A phenylalanine near the end of a β-strand is the only aromatic residue in this site on acyl-CoA thioester hydrolase from Acinetobacter. The site takes in that strand, a nearby loop and part of a helix, and the starting design is a 68-residue minibinder. All structures and binding effects here are inferred by computation, and none has been observed experimentally.

Target sequence: MNIKSKSYPLVTMDKLRYSDTDRQGHINNALFSTFLETGRVEILYNQKIINQSNETEFVIANLTIQFISEILWPGYIETKTAIKKIGTSSIIFEQVIYQAEKQCAAAETVIVQINKSNRQPSPLTNMDIQELNKYLRES

Starting binder sequence: QELNARQREVFDRLDAKAERVAAQFFGADGLPDARVKASFEKLDDGRVRATFDFESAFASLKLTWIFS

Predicted starting complex, target first:
């Protein structure tokens, strides 16, 4: 049981593929970042949530993953995603990966919006911040 | 604090696994710098937390496993 049981406003699902298993039948740990990405891109690139301009992009500045339990094929996993903090040009995501009732991973990702031409931080718009606030984790 | 022989074997396997995860994470941006830091901490319940830090010019990655 997690010491902190917090609401995550977004849940995404990934179906596990046999080709993603290692020699022991566990899902390759390198794929955990892919599952985490599924959750983040649902917010960052869904134009019904925010409308990123063609002049900017989102990049990962920091990724921290705690591997708690192996993921076993076959089946699916659920990635639960929330925003921890919204900065001027940055978004800190909190995410957990579950297989059924078992927590398999916890992660924190710092995403920064940058201007493509000079690769400097580019401020989020006030409208984007308003929409992103809806994904803040309940404190 | 010292790891027993089994814990050391697990830690060494995780070290190799962490490098593979990092190589895949940093992919097109190149392999991580030689500033890899590997450490461990024994928890109150006897488990071990292993931590592996990786940095490139543009991003950082921290990987943690907890094992018995």
């Amino acid at each position: 049981m997690n010491i902190k049981s917090k609401s995550y406003p977004l849940v995404t699902m990934d179906k596990l593929r046999y080709s993603d298993t290692d020699r022991q039948g566990h899902i390759n740990n390198a794929l955990f970042s892919t599952f985490l990405e599924t959750g983040r891109v649902e917010i960052l690139y869904n134009q019904k949530i925010i409308n990123q301009s063609n002049e900017t992009e989102f990049v990962i500045a920091n990724l921290t993953i705690q591997f708690i339990s192996e993921i076993l094929w076959p089946g699916y996993i659920e990635t639960k995603t929330a925003i921890k903090k919204i900065g001027t040009s940055s978004i800190i995501f909190e995410q957990v990966i579950y297989q059924a009732e078992k927590q398999c991973a916890a992660a924190e990702t710092v995403i920064v919006q940058i201007n493509k031409s000079n690769r400097q931080p580019s401020p989020l718009t006030n409208m984007d911040i308003q929409e992103l606030n809806k994904y803040l984790r309940e404190s | 604090q010292e790891l027993n022989a089994r814990q050391r074997e697990v830690f060494d396997r995780l070290d190799a696994k962490a490098e593979r995860v990092a190589a895949q994470f940093f992919g097109a941006d190149g392999l991580p710098d030689a500033r890899v830091k590997a450490s461990f901490e024994k928890l109150d319940d006897g488990r071990v937390r292993a931590t592996f830090d990786f940095e490139s010019a543009f991003a950082s990655l921290k990987l943690t496993w907890i094992f018995s």

The binder's third strand pairs with the target's strand, with binder residues 60, 62 and 64 making backbone hydrogen bonds between target Ala61 and Phe67. Binder Leu61, Leu63 and Trp65 add side-chain contacts along the way. From the binder's first helix, Lys17, Val21 and Gln24 reach target Asn29, Ala30 and Glu70 between them, while Phe25 rests against target Ile60 and Leu63. Every mutation is made in the binder, on the running best.

## Variant 1: K62R

Binder Lys62 makes backbone hydrogen bonds with target Leu63 and Ile65, and its side chain lies against target Thr64. In this model, K62R appears to leave the binder no better or worse at binding the target. Arginine repeats the same contacts, as might be expected of another long, positive side chain. Lys62 stays.

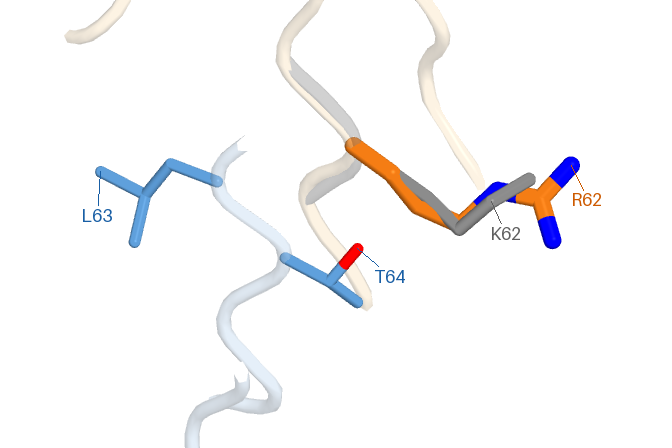
K62R beside target Leu63 and Thr64, with the old side chain in gray, the new one in orange and target residues in blue. Dashes in these pictures mark polar contacts in a single prediction; the description keeps to bonds found in a majority of the models.

## Variant 2: L14N

Leu14, in the binder's first helix, has no lasting contact with the target. Carrying L14N, the modelled complex appears more stable than the running best. Asn14 makes no steady contact either, but binder Gln24 gains a hydrogen bond to the backbone of target Ala30. The helix may settle a little differently, though this is an inference. L14N is carried forward.

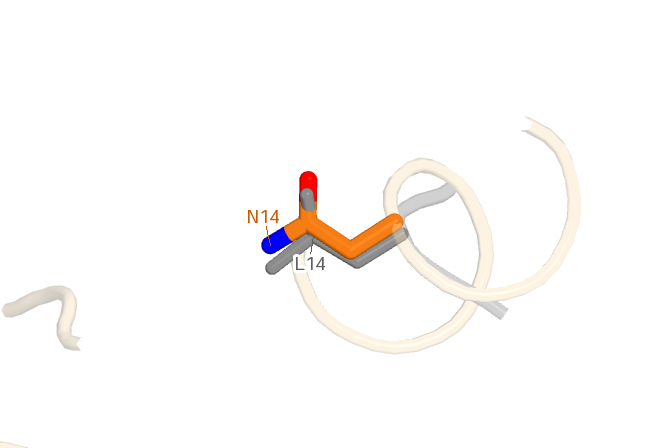
L14N, with no target residue close enough to be drawn.

## Variant 3: F58A

Binder Phe58 sits in a loop and only grazes target Ile60 and Ala61. Predicted binding after F58A remains comparable. Alanine has the same marginal contact, which suggests that the ring adds little to the interface. The running best is unchanged.

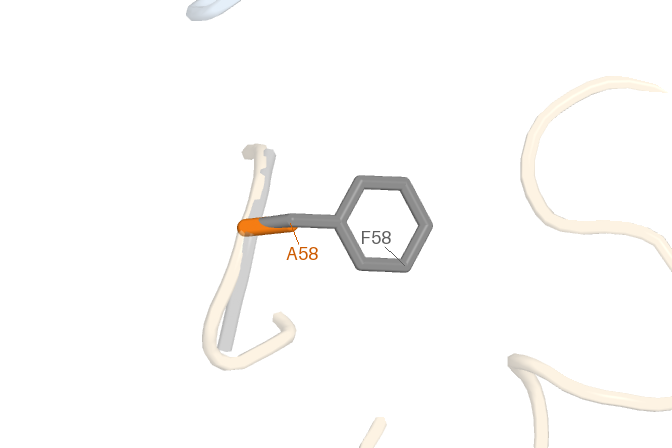
F58A, with no target residue near enough to show.

## Variant 4: S60M and W65Y

Binder Ser60 pairs through its backbone with target Ala61 and Leu63 and also hydrogen-bonds to target Asn62. In the running best, binder Trp65 lies against target Asn29 and Phe67. Where S60M and W65Y are made, predicted affinity slips.

Met60 keeps the backbone pairing but loses the bond to Asn62. Tyr65 still meets Phe67 and now hydrogen-bonds to Asn29. Losing the serine hydroxyl or shrinking the aromatic ring could each be responsible. Neither mutation is kept.

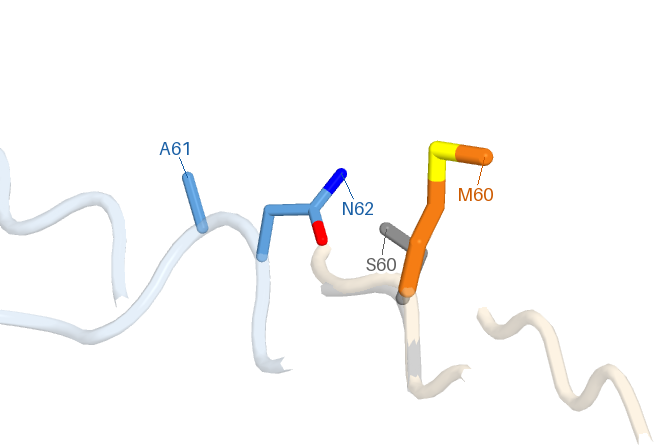
S60M with target Ala61 and Asn62.

## Variant 5: K17H and S60I

Binder Lys17 forms a salt bridge with target Glu70, and binder Ser60 has its hydrogen bond to target Asn62. With K17H and S60I, the model appears to leave the binder worse at binding the target.

His17, shorter and mostly uncharged, touches target Asn29 and makes no salt bridge. Ile60 preserves the strand pairing and leans on Asn62 without bonding to it. Both positions trade a polar interaction for simple contact, a likely cost that cannot be divided between them. Both mutations are dropped.

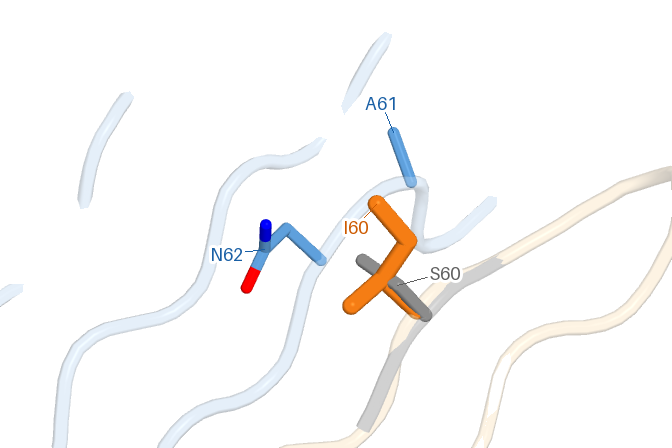
S60I next to target Ala61 and Asn62.

## Variant 6: Q24K and T64I

Binder Gln24 touches target Ala30 and hydrogen-bonds to its backbone. Binder Thr64 pairs with the backbone of target Ile65 and Phe67 and lies against target Gln66. Carrying Q24K and T64I, the complex is predicted to be more stable than the running best.

Lys24 stays against Ala30 but gives up the hydrogen bond, so that bond seems dispensable. Ile64 has the same contacts as threonine. Isoleucine suits a β-strand and offers Gln66 more nonpolar surface, while lysine suits a helix, but the contacts do not show which matters. Both are carried forward.

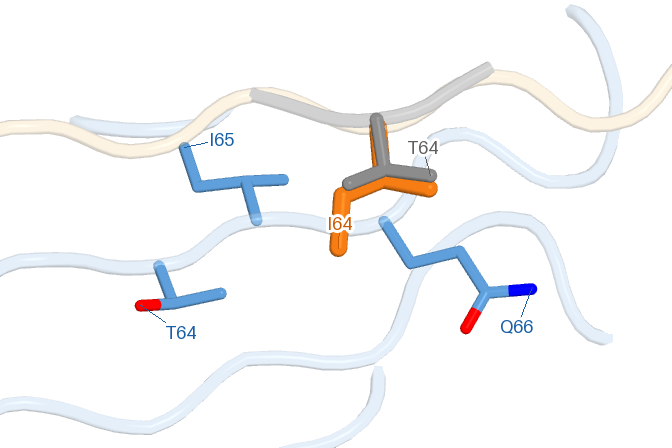
T64I with target Thr64, Ile65 and Gln66.

## Variant 7: N4T

Asn4 lies in a loop near the binder's N-terminus and holds no steady contact with the target. Computed binding after N4T is about the same. Threonine is likewise uninvolved in the interface, and Asn4 stays.

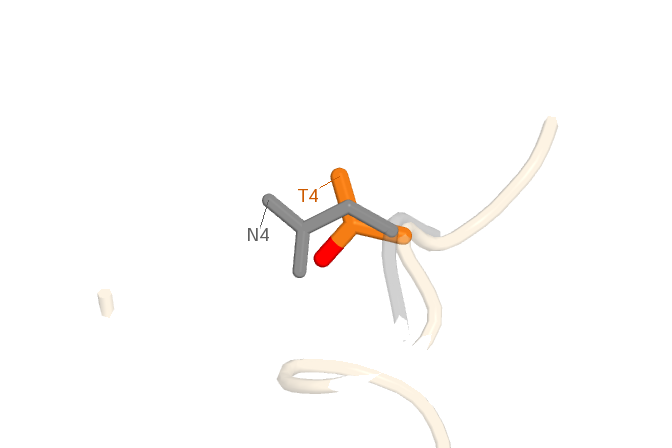
N4T, with no target residue within drawing range.

## Variant 8: K17L and W65T

Binder Lys17 pairs its charge with target Glu70, and binder Trp65 rests against target Phe67. Where K17L and W65T are made, predicted affinity falls sharply.

Leu17 touches target Asn29 but has no charge to offer Glu70, and the small Thr65 hardly reaches Phe67. Losing a salt bridge and an aromatic contact together plausibly explains the large drop, although their shares are unknown. Neither mutation is kept.

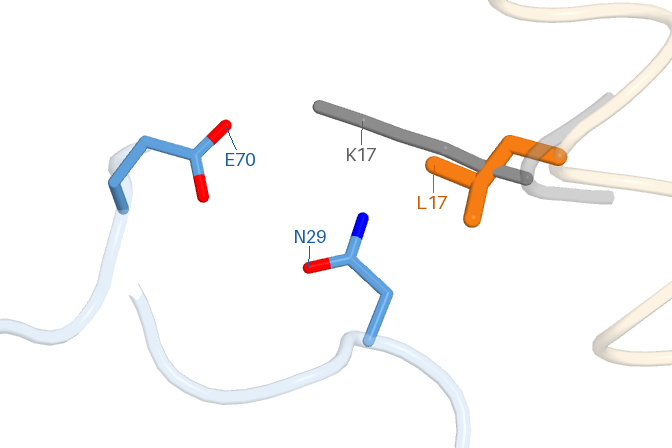
K17L with target Asn29 and Glu70.

## Variant 9: K62E and I64Y

Binder Lys62 and Ile64 both take part in the strand pairing, with side chains against target Thr64 and Gln66, respectively. In this model, K62E and I64Y appear to leave binding neither stronger nor weaker.

Glu62 keeps the lysine's contacts despite its opposite charge. Tyr64 keeps the pairing, spreads over target Thr64, Ile65 and Gln66, and hydrogen-bonds to Gln66, while binder Lys17 picks up contact with target Asn29. This face of the strand seems tolerant, though the two mutations could offset each other. The running best stands.

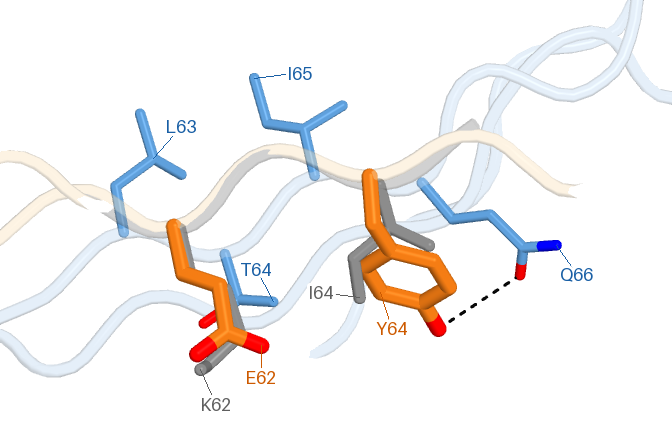
I64Y and K62E with target Leu63, Thr64, Ile65 and Gln66.

## Variant 10: Q1S

Gln1, the binder's first residue, does not consistently touch the target. Carrying Q1S, the modelled complex appears as stable as the running best. Serine gains no contact at this chain end, and the mutation is not adopted.

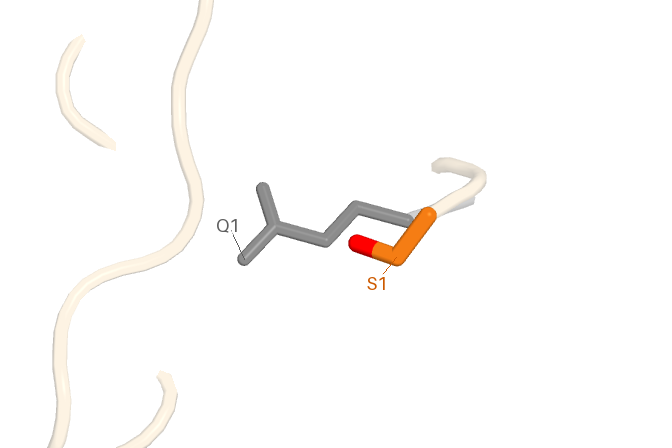
Q1S, with no target residue close enough to appear.

## Variant 11: R8Q

Arg8 sits early in the binder's first helix, without a steady partner on the target. Predicted binding after R8Q remains comparable. Glutamine finds no partner either, so the positive charge here seems unimportant to the interface. Arg8 stays.

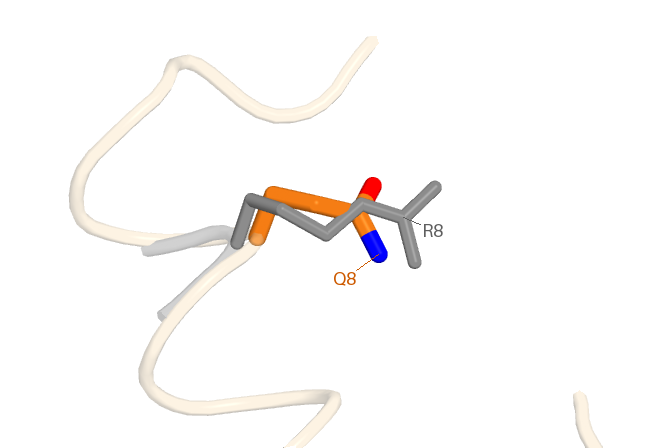
R8Q, with no target residue near enough to be drawn.

## Variant 12: V21D

Val21, in the binder's first helix, nestles against target Asn29. Where V21D is made, this binder's predicted affinity drops steeply.

Asp21 only brushes target Asn29, Ala30 and Phe67. A small nonpolar side chain probably fits this spot well, whereas a short carboxylate would be partly shielded from water with no positive partner. Aspartate is also a poor helix former. Val21 is retained.

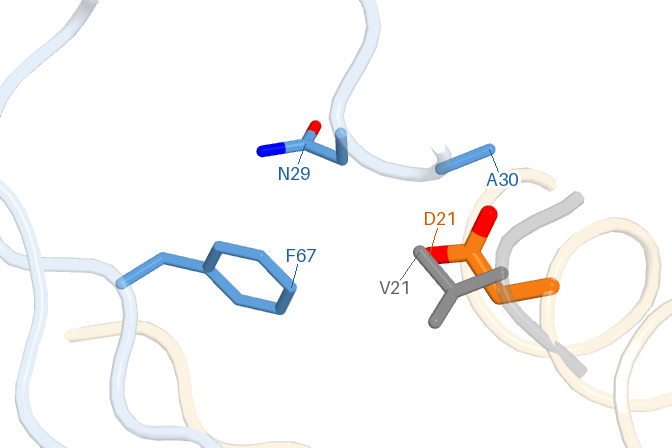
V21D with target Asn29, Ala30 and Phe67.

## Variant 13: V21W and S60L

Binder Val21 contacts target Asn29, and binder Ser60 hydrogen-bonds to target Asn62 alongside its strand pairing. In this model, V21W and S60L appear to leave the binder far worse at binding the target.

Trp21 hydrogen-bonds to the backbone of Asn29 and touches target Asn29, Ala30, Ser33, Leu63 and Ile65. Leu60 keeps the pairing but merely rests against Asn62, and binder Ile66 gains a backbone bond with target Phe67. However, binder Lys17 loses its salt bridge to target Glu70, and binder Lys24 leaves Ala30. The bulky ring may push the helix out of place, though the missing serine could also contribute. Both mutations are dropped.

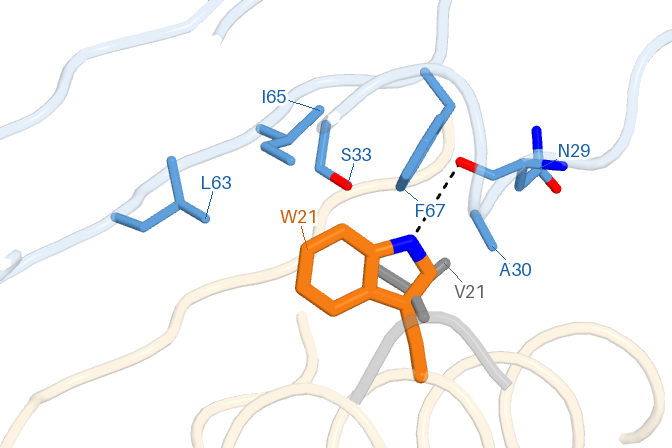
V21W with target Asn29, Ala30, Ser33, Leu63, Ile65 and Phe67.

## Variant 14: L63R

Binder Leu63 sits against target Ile65 and Phe67, in the middle of the paired strand. Carrying L63R, the complex is predicted to be far less stable than the running best.

The model cannot place this variant on the target reliably, so no new contacts can be assigned. The likely cause is a long, charged side chain forced into a hydrophobic patch that leucine complements. Binder Leu63 stays.

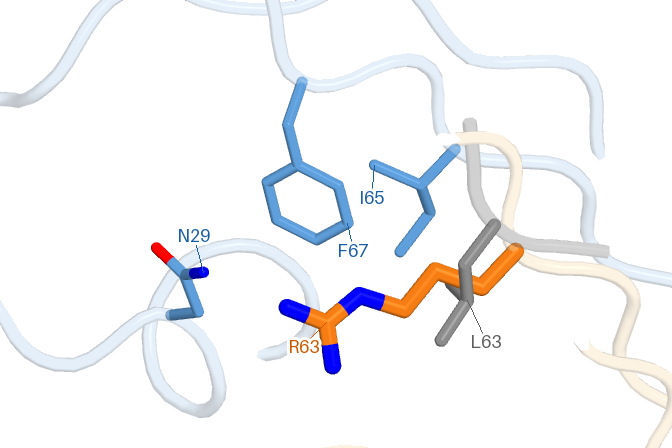
L63R with target Asn29, Ile65 and Phe67.

## Variant 15: K62N

Binder Lys62 lies against target Thr64 while its backbone pairs with target Leu63 and Ile65. Modelled binding after K62N remains comparable.

The new asparagine keeps those contacts and hydrogen-bonds to target Asn62 and Thr64, and binder Ser60 adds a backbone hydrogen bond to target Asn62. These bonds may simply replace bonds to water. As with arginine and glutamate, the backbone pairing survives and seems to matter more than the side chain. Lys62 is retained.

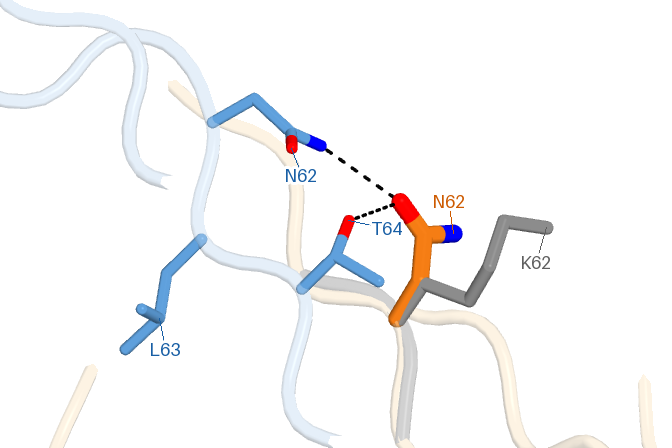
K62N with target Asn62, Leu63 and Thr64.

## Variant 16: V36I

Val36 belongs to the binder's first strand and has no persistent contact with the target. Where V36I is made, predicted affinity is preserved. Isoleucine is a similar branched residue and also stays out of the interface. The running best is unchanged.

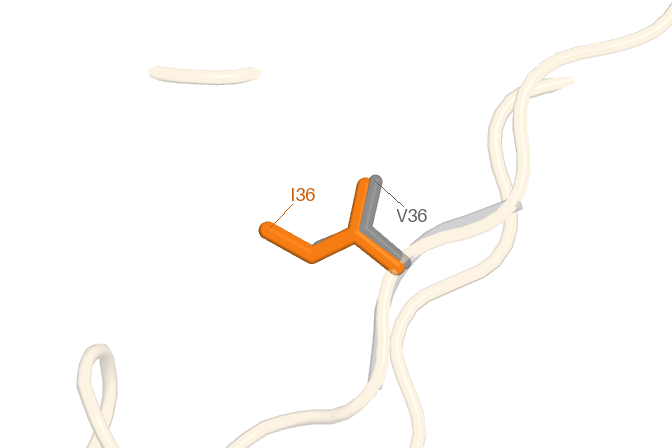
V36I, with no target residue close enough to show.

## Variant 17: V21E

Binder Val21 again starts against target Asn29. In this model, V21E appears to leave the binder worse at binding the target.

Glu21 touches target Ala30 and hydrogen-bonds to its backbone. Binder Lys17 and Trp65 gain hydrogen bonds to Asn29, with Trp65 also resting against it, but the salt bridge to target Glu70 and binder Lys24's contact with Ala30 disappear. The setback is smaller than with aspartate, perhaps because the longer side chain can reach a bonding partner. Val21 stays.

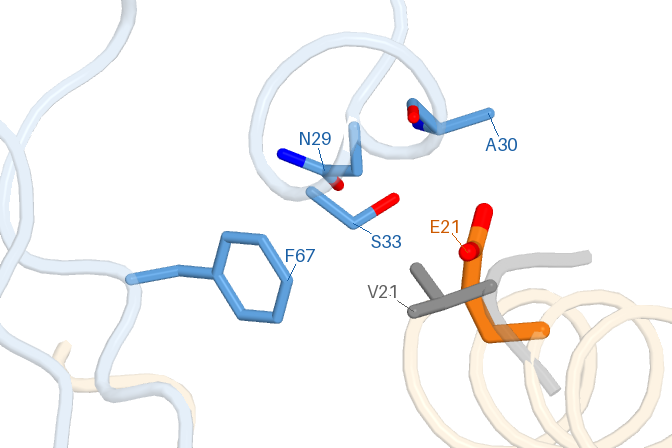
V21E with target Asn29, Ala30, Ser33 and Phe67.

## The overall best

The best design is variant 6, which carries L14N, Q24K and T64I. It is predicted to bind better than the starting design, and its interface is modelled with confidence.

Final binder sequence: QELNARQREVFDRNDAKAERVAAKFFGADGLPDARVKASFEKLDDGRVRATFDFESAFASLKLIWIFS

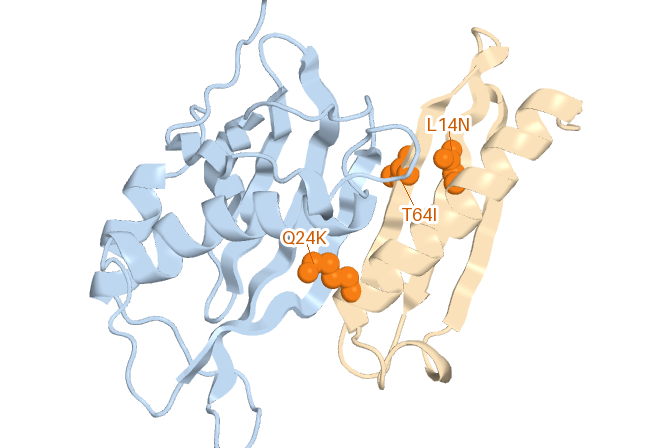
The whole final complex, with the target in pale blue, the binder in pale orange and side chains that differ from the start as orange spheres.

## What this target wants from a binder

The predictions favor a binder strand that pairs with target Ala61 through Phe67, using the backbone of binder positions 60, 62 and 64. Position 62 accepts varied polar side chains. Position 64 does well with isoleucine, introduced together with Lys24, and appears to tolerate tyrosine.

They also favor a hydrophobic leucine at binder position 63, against target Ile65 and Phe67, and a small nonpolar valine at 21, against target Asn29. Binder Phe25 and Leu61 add hydrophobic contact with target Leu63, but neither is varied here. Three more binder residues look worth keeping, although each is only changed alongside another mutation: Lys17 for its salt bridge to target Glu70, Ser60 for its hydrogen bond to target Asn62, and the large aromatic Trp65 against target Phe67.

The changes to avoid, on these predictions, are arginine at binder position 63, acidic residues at 21, and probably bulk at 21 or large nonpolar residues at 60. Additional contacts do not by themselves improve predicted binding, especially when they come at the expense of the salt bridge.